Fitting an antibody to an archaeal DUF1805 protein

This site poses a problem of mixed chemistry. Acidic and basic side chains lie close together on its helices, beside a loop offering hydrophobic patches and exposed backbone. An antibody Fv has to accommodate all of them.

The target is a DUF1805 domain-containing protein from Archaea, possibly a single domain of it: MAVVTDAGMVGCGAFDVDALEKFGYPAARVKPAGSASSIETVEDLLRGEIKGANRSACERGVAVGMTGREALDRL

The starting Fv: VH: QVQLVESGGGVVQPGRSLRLSCAASGFTVDDYEMHWVRQAPGKGLEWVAVIWDGEDFTYYTDSVKGRFTISRDNSKNTLYLQMNTLRAEDTAVYYCARVLLVRTPRAHRFMDVWGKGTTVTVSS VL: DIQMTQSPSSLSASVGDRVTITCRASQSVGTDLNWYQQKPGKAPKLLIYAASSLQSGVPSRFSGSGSGTDFTLTISSLQPEDFATYYCQQQYRMPLTFGGGTKVEIK

The two are predicted to dock like this:
């Protein structure tokens, strides 16, 4: 699962955000937040915690420790 | 207990190189986003460079791209700024800074720990 | 790049005065706006993060407000130790940028 914006994306932990950096595409991946056990819905992704972000996402202000929603607001 | 101490500043001629060090204590430098910020005499603060935690991605202000390299050595818990092809406009006090992320309830980031600064003077 | 414009560039005030410093961003930074204090010969010190959150150990006479593009730092009753230069800084997007600074001097 992933949410895509005009500039980039946030996806679940299966996404290879480093591979997307080869294209300069801002990308980050989340893990489940709080009591959630998996990323199954868009809302799970929005509440999830960023565990990885590529260079292009970091340049846009995405950081490890943000929620998926906070990361998407920068993309 | 959390502290940053810069060293390696000095007076050098244009075109020369200088390496600044920023020794961290009370925390592991690799766990945090780390920055260099400079301040020319009588001027304001200018952001210079960042190295992100974990991935060692870097980014630089335009005026130093291709000349400066930010790095860290985790075995020494030390941040570096390698400054090549120095110019008169690089004359400044150089600070290293740690960015902390807190959630209340949204994520917020700020430079919570600054070093004392080290002075670089580029003069003929 | 996001430009940060501080106003005024300097001001003179007396102990006990209310001081207001403004910061305008060239595009929205949400609440990712920090304020720093710097005394001569010293490193900057964080005062306010997230536009309005007071850093631990900072006196309650300091307050911050705003979101988006317009931000204000207020010192409700100026004290002798508050004569310094103040900088706003956006933490929203690279490159990070500071305002030009506001020097607060003794009248």
């Amino acid at each position: 699962m992933a949410v895509v914006t005009d500039a980039g994306m946030v996806g679940c932990g299966a996404f290879d955000v480093d591979a997307l950096e080869k294209f300069g595409y801002p990308a980050a991946r989340v893990k489940p937040a709080g009591s959630a056990s998996s990323i199954e819905t868009v809302e799970d992704l929005l509440r999830g915690e960023i565990k990885g972000a590529n260079r292009s996402a970091c340049e846009r202000g995405v950081a490890v420790g943000m929620t998926g929603r906070e990361a998407l607001d920068r993309l | 207990q959390v502290q940053l101490v810069e060293s390696g500043g000095g007076v050098v001629q244009p075109g020369r190189s200088l390496r600044l060090s920023c020794a961290a204590s009370g925390f592991t430098v690799d766990d945090y986003e780390m920055h260099w910020v400079r301040q020319a005499p009588g001027k304001g603060l200018e952001w210079v460079a960042v190295i992100w935690d974990g991935e060692d991605f870097t980014y630089y202000t335009d005026s130093v791209k291709g000349r400066f390299t930010i790095s860290r050595d985790n075995s020494k818990n030390t941040l570096y700024l390698q400054m090549n092809t120095l110019r008169a406009e690089d004359t400044a006090v150089y600070y290293c800074a740690r960015v902390l992320l807190v959630r209340t309830p949204r994520a917020h980031r700020f430079m919570d720990v600054w070093g004392k600064g080290t002075t670089v003077t580029v003069s003929s | 790049d996001i430009q940060m414009t501080q106003s005024p560039s300097s001001l003179s005030a007396s102990v006990g005065d209310r001081v207001t410093i403004t910061c305008r961003a060239s595009q929205s930074v949400g609440t990712d706006l920090n304020w720093y204090q710097q005394k001569p010969g010293k490193a900057p010190k964080l005062l306010i993060y997230a536009a309005s959150s007071l850093q631990s150990g900072v006196p309650s006479r300091f307050s911050g407000s705003g979101s988006g593009t317009d931000f204000t730092l207020t010192i409700s009753s100026l004290q002798p130790e508050d004569f310094a230069t103040y900088y706003c800084q956006q933490q929203y997007r690279m490159p990070l940028t500071f305002g030009g600074g506001t020097k607060v001097e003794i009248k």

Numbering runs sequentially along each chain. Antibody residues are marked heavy or light, and unmarked residues belong to the target. All structures are modeled, and the effects on binding are estimates that no experiment has tested.

1. Problem: Heavy Phe57 in CDR-H2 packs against Asn54 and Arg55, while heavy Arg103 in CDR-H3 hydrogen-bonds to the Gly65 backbone. What is the predicted effect of heavy F57L/R103H on binding? Solution: Positive. Both positions keep their contacts, and heavy His103 adds a hydrogen bond to Glu70, which may explain the gain. This mutant becomes the current lead.

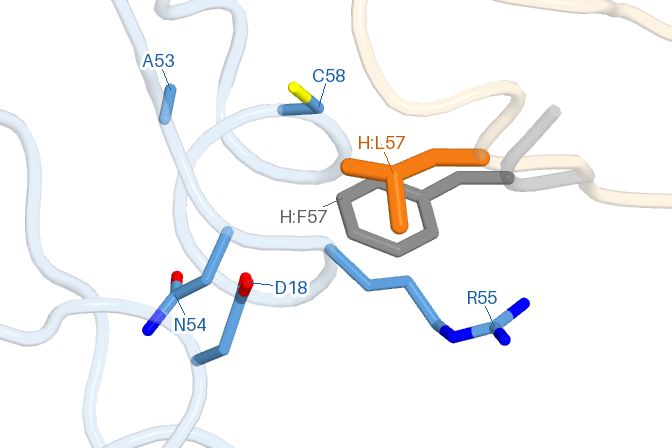
Heavy F57L near Asn54 and Arg55, with the old side chain gray, the new one orange and target residues blue. Dashes in these pictures mark polar contacts in a single prediction; the text follows the consensus of the predictions, so the two can differ.

2. Problem: Heavy Asp53 in CDR-H2 lies against Val64. Heavy Ala107 in CDR-H3 packs against Met66 and Glu70, with backbone hydrogen bonds to Glu70 and Arg74. Does heavy D53E/A107G improve the binder? Solution: It appears not; predicted binding worsens greatly. No reliable complex emerges, though glycine plausibly sacrifices packing and loosens the loop.

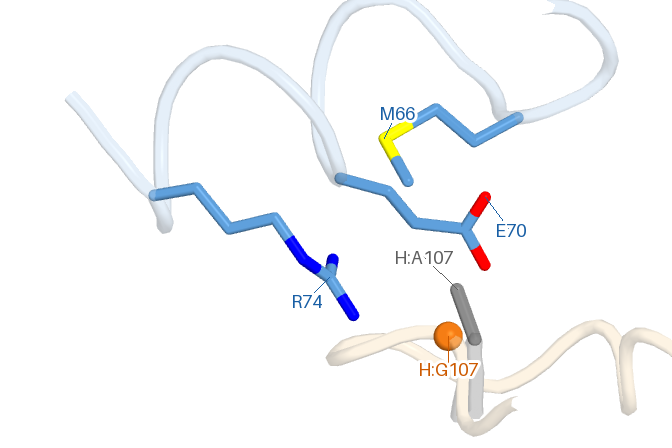
Heavy A107G beside Met66, Glu70 and Arg74.

3. Problem: Heavy Tyr59 in CDR-H2 and light Met94 in CDR-L3 both touch Glu59, the latter also through a backbone-to-backbone hydrogen bond. Does heavy Y59R/light M94S destabilize the association? Solution: No, the modeled association becomes far more stable. Heavy Arg59 forms a salt bridge with Glu59, and light Ser94 preserves the backbone bond. Charge pairing probably outweighs the loss of two CDR-H3 hydrogen bonds. Both changes carry forward.

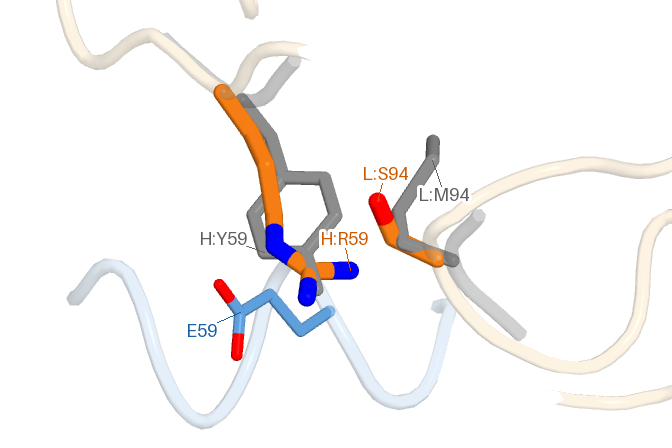
Light M94S and heavy Y59R around Glu59.

4. Problem: Heavy Leu57 rests on Asn54 and Arg55, and heavy His103 packs against and hydrogen-bonds to Glu70. Does heavy L57E/H103T hold the target as well as before? Solution: No, its predicted hold is much weaker. The placement is too uncertain to read contacts from, but threonine may be too short to reach Glu70.

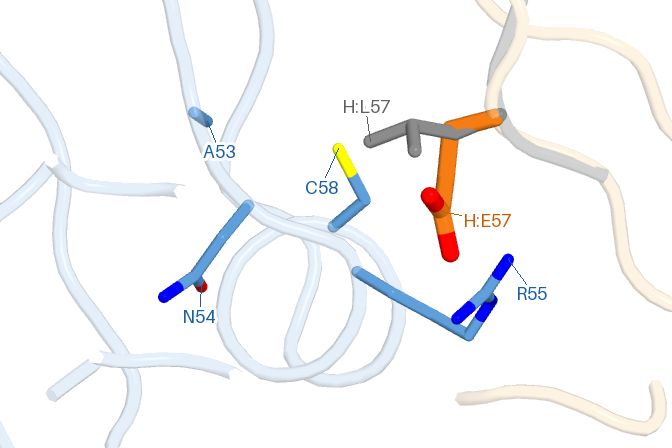
Heavy L57E, laid onto the earlier design's pose, near Asn54 and Arg55.

5. Problem: Heavy Arg59 pairs with Glu59, and heavy Leu101 in CDR-H3 covers Gly65 and Met66. How does heavy R59K/L101A affect predicted binding? Solution: Very negatively, leaving no trustworthy arrangement. Lysine keeps the charge but lacks arginine's forked hydrogen-bonding group, while alanine offers less hydrophobic surface. Either could be responsible.

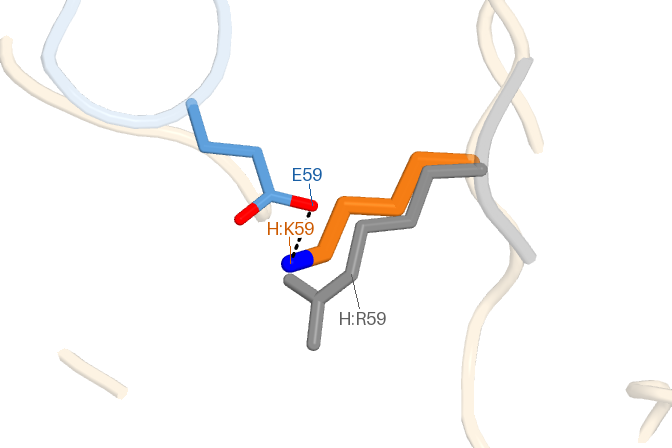
Heavy R59K beside Glu59.

6. Problem: Heavy Ala107 sits against Met66 and Glu70 and bonds to Arg74, while light Tyr92 in CDR-L3 grazes Glu59, Arg60 and Gly61. Is heavy A107V/light Y92D an improvement? Solution: It appears not; computed binding falls sharply, and the model settles on no convincing pose. Valine may crowd a snug spot, or aspartate may repel Glu59.

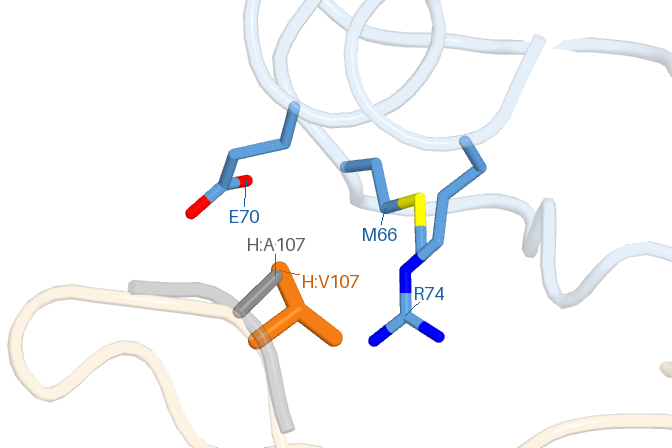
Heavy A107V among Met66, Glu70 and Arg74.

7. Problem: Heavy Asp53 touches Val64, while heavy Thr104 in CDR-H3 has no consistent target contact. Does heavy D53V/T104G make the association less stable? Solution: No, predicted stability rises. Heavy Val53 gives Val64 a nonpolar partner, heavy Gly104 brushes Glu70, and heavy Arg106 gains a salt bridge with Asp73. Better hydrophobic matching and a freer loop may both contribute. This mutant is now the current lead.

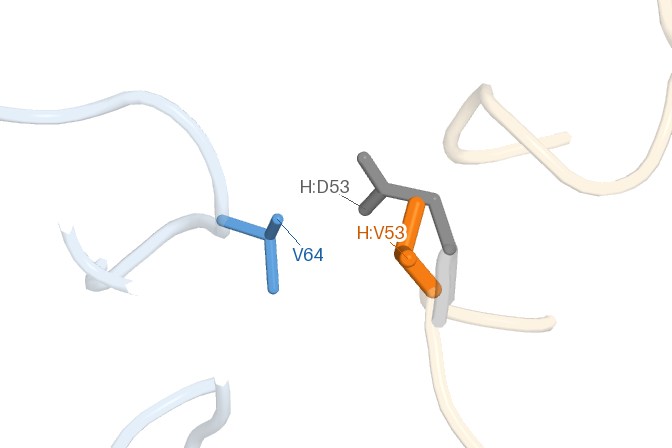
Heavy D53V beside Val64.

8. Problem: Heavy Leu101 covers Gly65 and Met66, and light Tyr92 skims Glu59 through Gly61. Does heavy L101I/light Y92P hold on as well? Solution: No, it is expected to hold less well. Both new residues make only glancing contact, and heavy Arg109 in CDR-H3 loses its hydrogen bond to the Gly61 backbone. Isoleucine's earlier branching may fit this loop poorly.

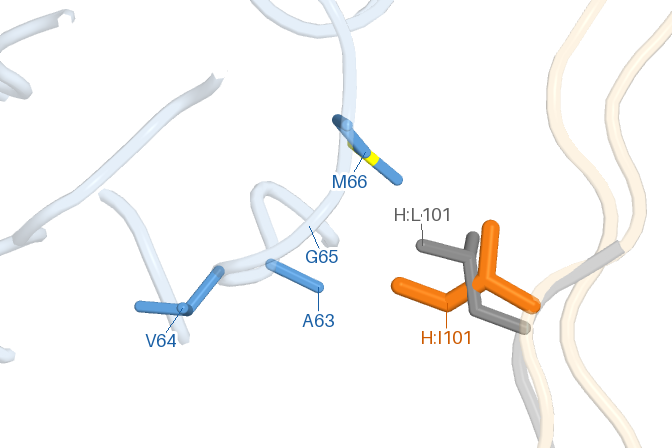
Heavy L101I along Ala63, Val64, Gly65 and Met66.

9. Problem: Heavy Val53 packs against Val64, and heavy Arg106 in CDR-H3 pairs with Asp73 but sits near the like-charged Arg74. What is the predicted effect of heavy V53L/R106P? Solution: Neutral, so the current lead stays. Heavy Leu53 still meets Val64, while heavy Pro106 only grazes Asp73. Relief from repulsion and a new backbone hydrogen bond from heavy Gly104 to Glu70 may offset the lost salt bridge.

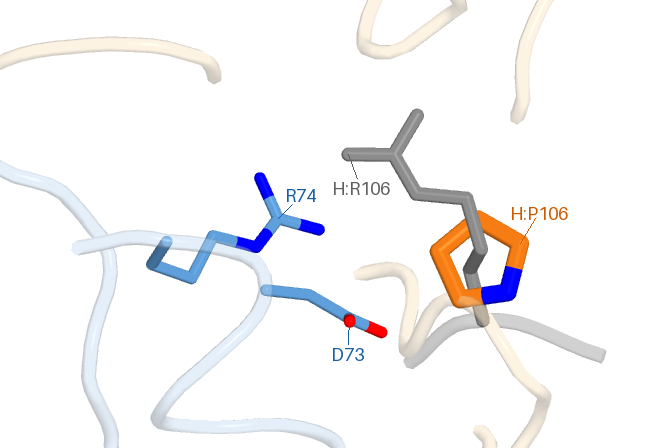
Heavy R106P near Asp73 and Arg74.

10. Problem: Heavy Gly104 brushes Glu70, and heavy Arg106 bridges to Asp73. Does heavy G104S/R106F improve the binder? Solution: It appears not; modeled binding worsens. Heavy Ser104 has no lasting contact, heavy Phe106 scarcely reaches Glu70, and heavy His103 stops packing there. The salt bridge seems to go without compensation this time.

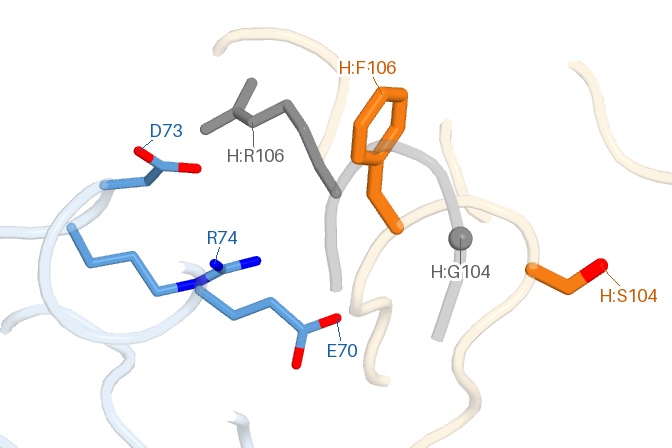
Heavy R106F and G104S near Glu70, Asp73 and Arg74.

11. Problem: Heavy Asp56 in CDR-H2 lightly touches Arg55, and light Ser94 bonds to the Glu59 backbone. Does heavy D56R/light S94D destabilize the association? Solution: Yes, predicted stability drops. Heavy Arg56 finds no steady partner, while light Asp94 keeps the backbone bond. Each change puts a like charge near its target neighbor, a plausible cost.

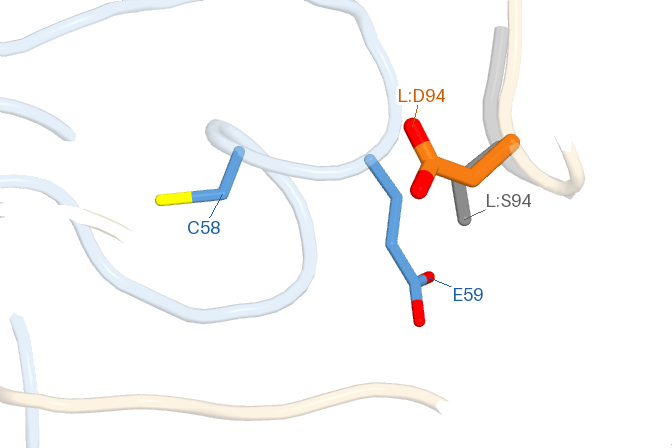
Light S94D beside Cys58 and Glu59.

12. Problem: Heavy Trp52 in CDR-H2 lies on Cys58 and Glu59, and heavy Val53 on Val64. Does heavy W52R/V53E hold on as well? Solution: No, its computed hold is far weaker. Heavy Glu53 keeps Val64 and gains a salt bridge with Lys51, but heavy Arg52 packs only against Cys58. Heavy Arg59 now lies near Arg55, and heavy Arg109 loses its Gly61 bond. Charges seem poor substitutes for this hydrophobic cover.

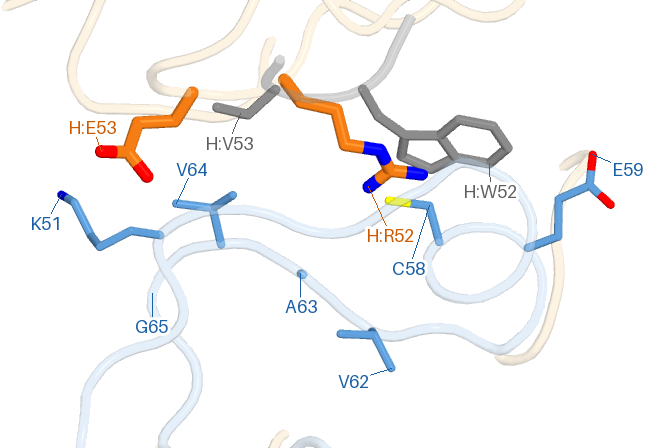
Heavy W52R and V53E near Lys51, Cys58, Glu59 and Val64.

13. Problem: Heavy Arg106 pairs with Asp73, and light Ser94 sits against Glu59. How does heavy R106V/light S94L affect predicted binding? Solution: Very negatively. Heavy Val106 merely brushes Asp73, and light Leu94 retains the Glu59 contacts. Since mutant 9 tolerates losing the salt bridge, the contacts do not explain so large a drop.

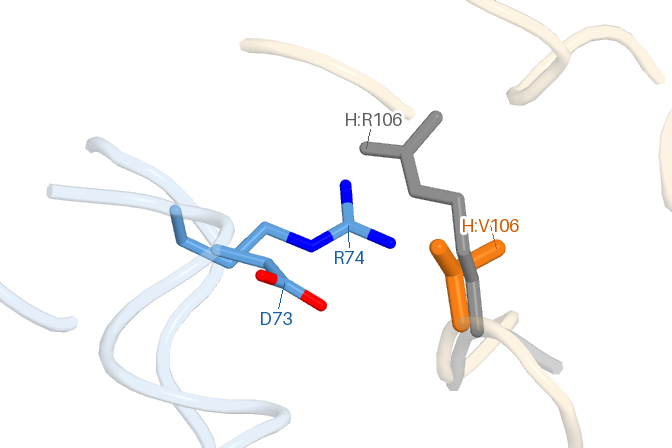
Heavy R106V near Asp73 and Arg74.

14. Problem: Light Arg93 in CDR-L3 packs against Arg60 despite their like charges, and light Ser94 bonds to Glu59. Is light R93A/S94D an improvement? Solution: It appears not; predicted binding is much worse. Light Ala93 makes only faint contact, light Asp94 keeps the backbone bond, and heavy Arg109 loses its Gly61 bond and lies near Arg74. Lost packing and an acid beside Glu59 probably outweigh the relieved repulsion.

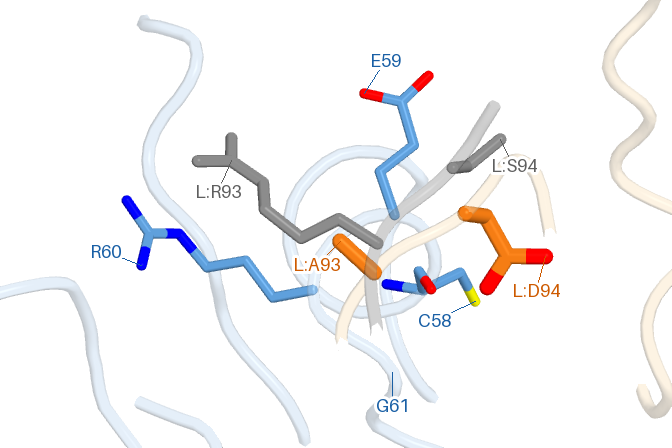
Light R93A and S94D beside Glu59 and Arg60.

15. Problem: Heavy Gly104 skims Glu70, and light Arg93 rests on Arg60. Does heavy G104P/light R93N make the association less stable? Solution: Yes, in the model it does. Light Asn93 still packs against Arg60, but heavy Pro104 has no steady contact. Heavy Ala107 switches its hydrogen bond from Arg74 to Glu70, and both the Asp73 salt bridge and heavy His103's packing disappear. Proline may distort CDR-H3.

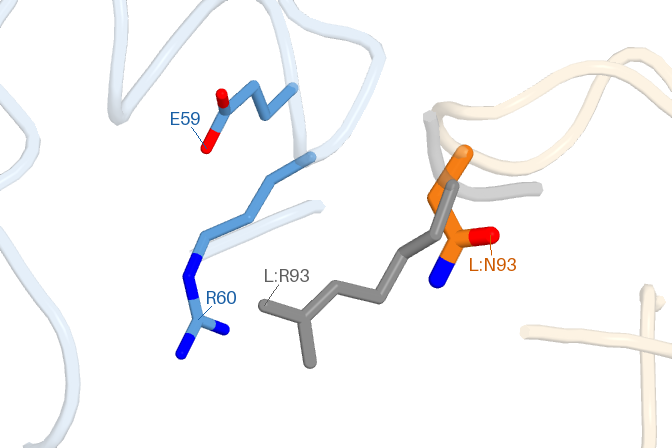
Light R93N beside Glu59 and Arg60.

16. Problem: Heavy Arg59 pairs with Glu59, and heavy His103 bonds to Glu70. Does heavy R59Y/H103K hold on as well? Solution: No, it is predicted to hold far less well. Heavy Tyr59 touches Glu59 without a salt bridge, and heavy Lys103 lies on Gly65 instead of engaging Glu70. Losing both partnerships with target acids is the likely cause.

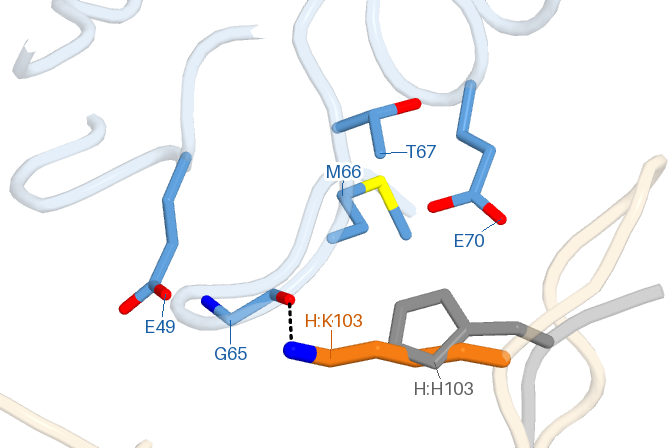
Heavy H103K near Gly65, Met66 and Glu70.

17. Problem: Heavy Leu57 packs against Arg55, and heavy Arg106 pairs with Asp73. What is the predicted effect of heavy L57R/R106S? Solution: Negative. Heavy Arg57 gains a salt bridge with Asp18, a hydrogen bond to the Ala53 backbone and broader packing, while heavy Ser106 only grazes Glu70. The new contacts may not repay the lost Asp73 pairing and a positive charge beside Arg55.

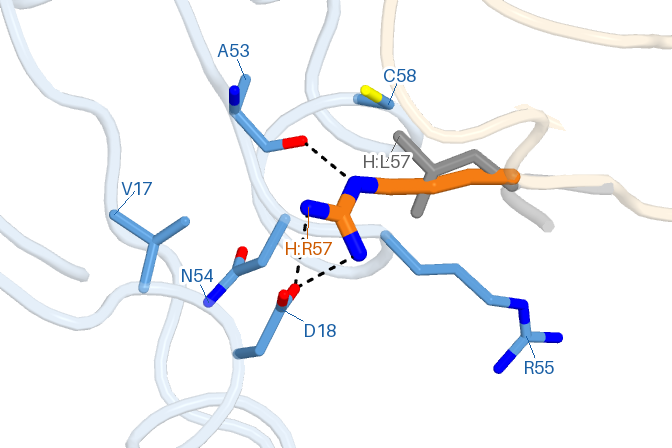
Heavy L57R near Asp18, Ala53, Asn54 and Arg55.

The best design is mutant 7, carrying heavy D53V/F57L/Y59R/R103H/T104G and light M94S. It is predicted to bind far better than the start, with a confidently modeled interface.

Its sequence: VH: QVQLVESGGGVVQPGRSLRLSCAASGFTVDDYEMHWVRQAPGKGLEWVAVIWVGEDLTRYTDSVKGRFTISRDNSKNTLYLQMNTLRAEDTAVYYCARVLLVHGPRAHRFMDVWGKGTTVTVSS VL: DIQMTQSPSSLSASVGDRVTITCRASQSVGTDLNWYQQKPGKAPKLLIYAASSLQSGVPSRFSGSGSGTDFTLTISSLQPEDFATYYCQQQYRSPLTFGGGTKVEIK

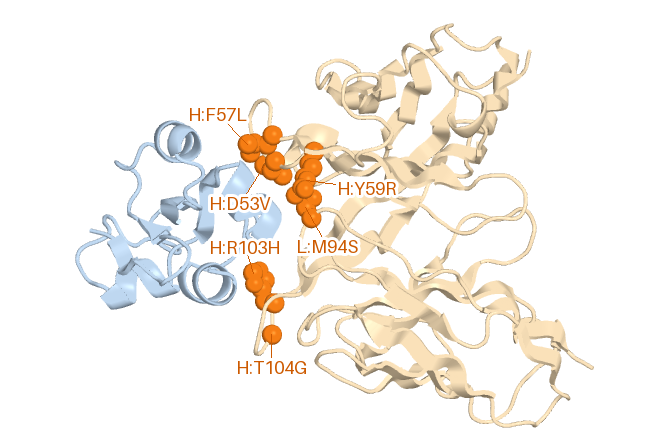
The final complex, with the target pale blue, the binder pale orange and changed side chains as orange spheres.

What does this target want? Because the changes come in pairs, individual preferences are inferences. The predictions favor surrounding Glu59 with arginine at heavy 59, tryptophan at heavy 52 and a small, neutral serine at light 94. They favor valine or leucine at heavy 53 against Val64, leucine at heavy 57 against Arg55, and leucine at heavy 101 over Gly65 and Met66.

Around Glu70, they favor histidine at heavy 103, glycine at heavy 104 and alanine at heavy 107. Arginine at heavy 106 pairs with Asp73, though proline appears tolerable. The best model also has light Arg93 against Arg60, heavy Arg109 bonding to Gly61, and light Asp32 pairing with Arg74.

The predictions argue against an acid beside Glu59, charges replacing hydrophobic packing, and resizing heavy Ala107. A new salt bridge offers no guarantee when existing contacts are lost along the way.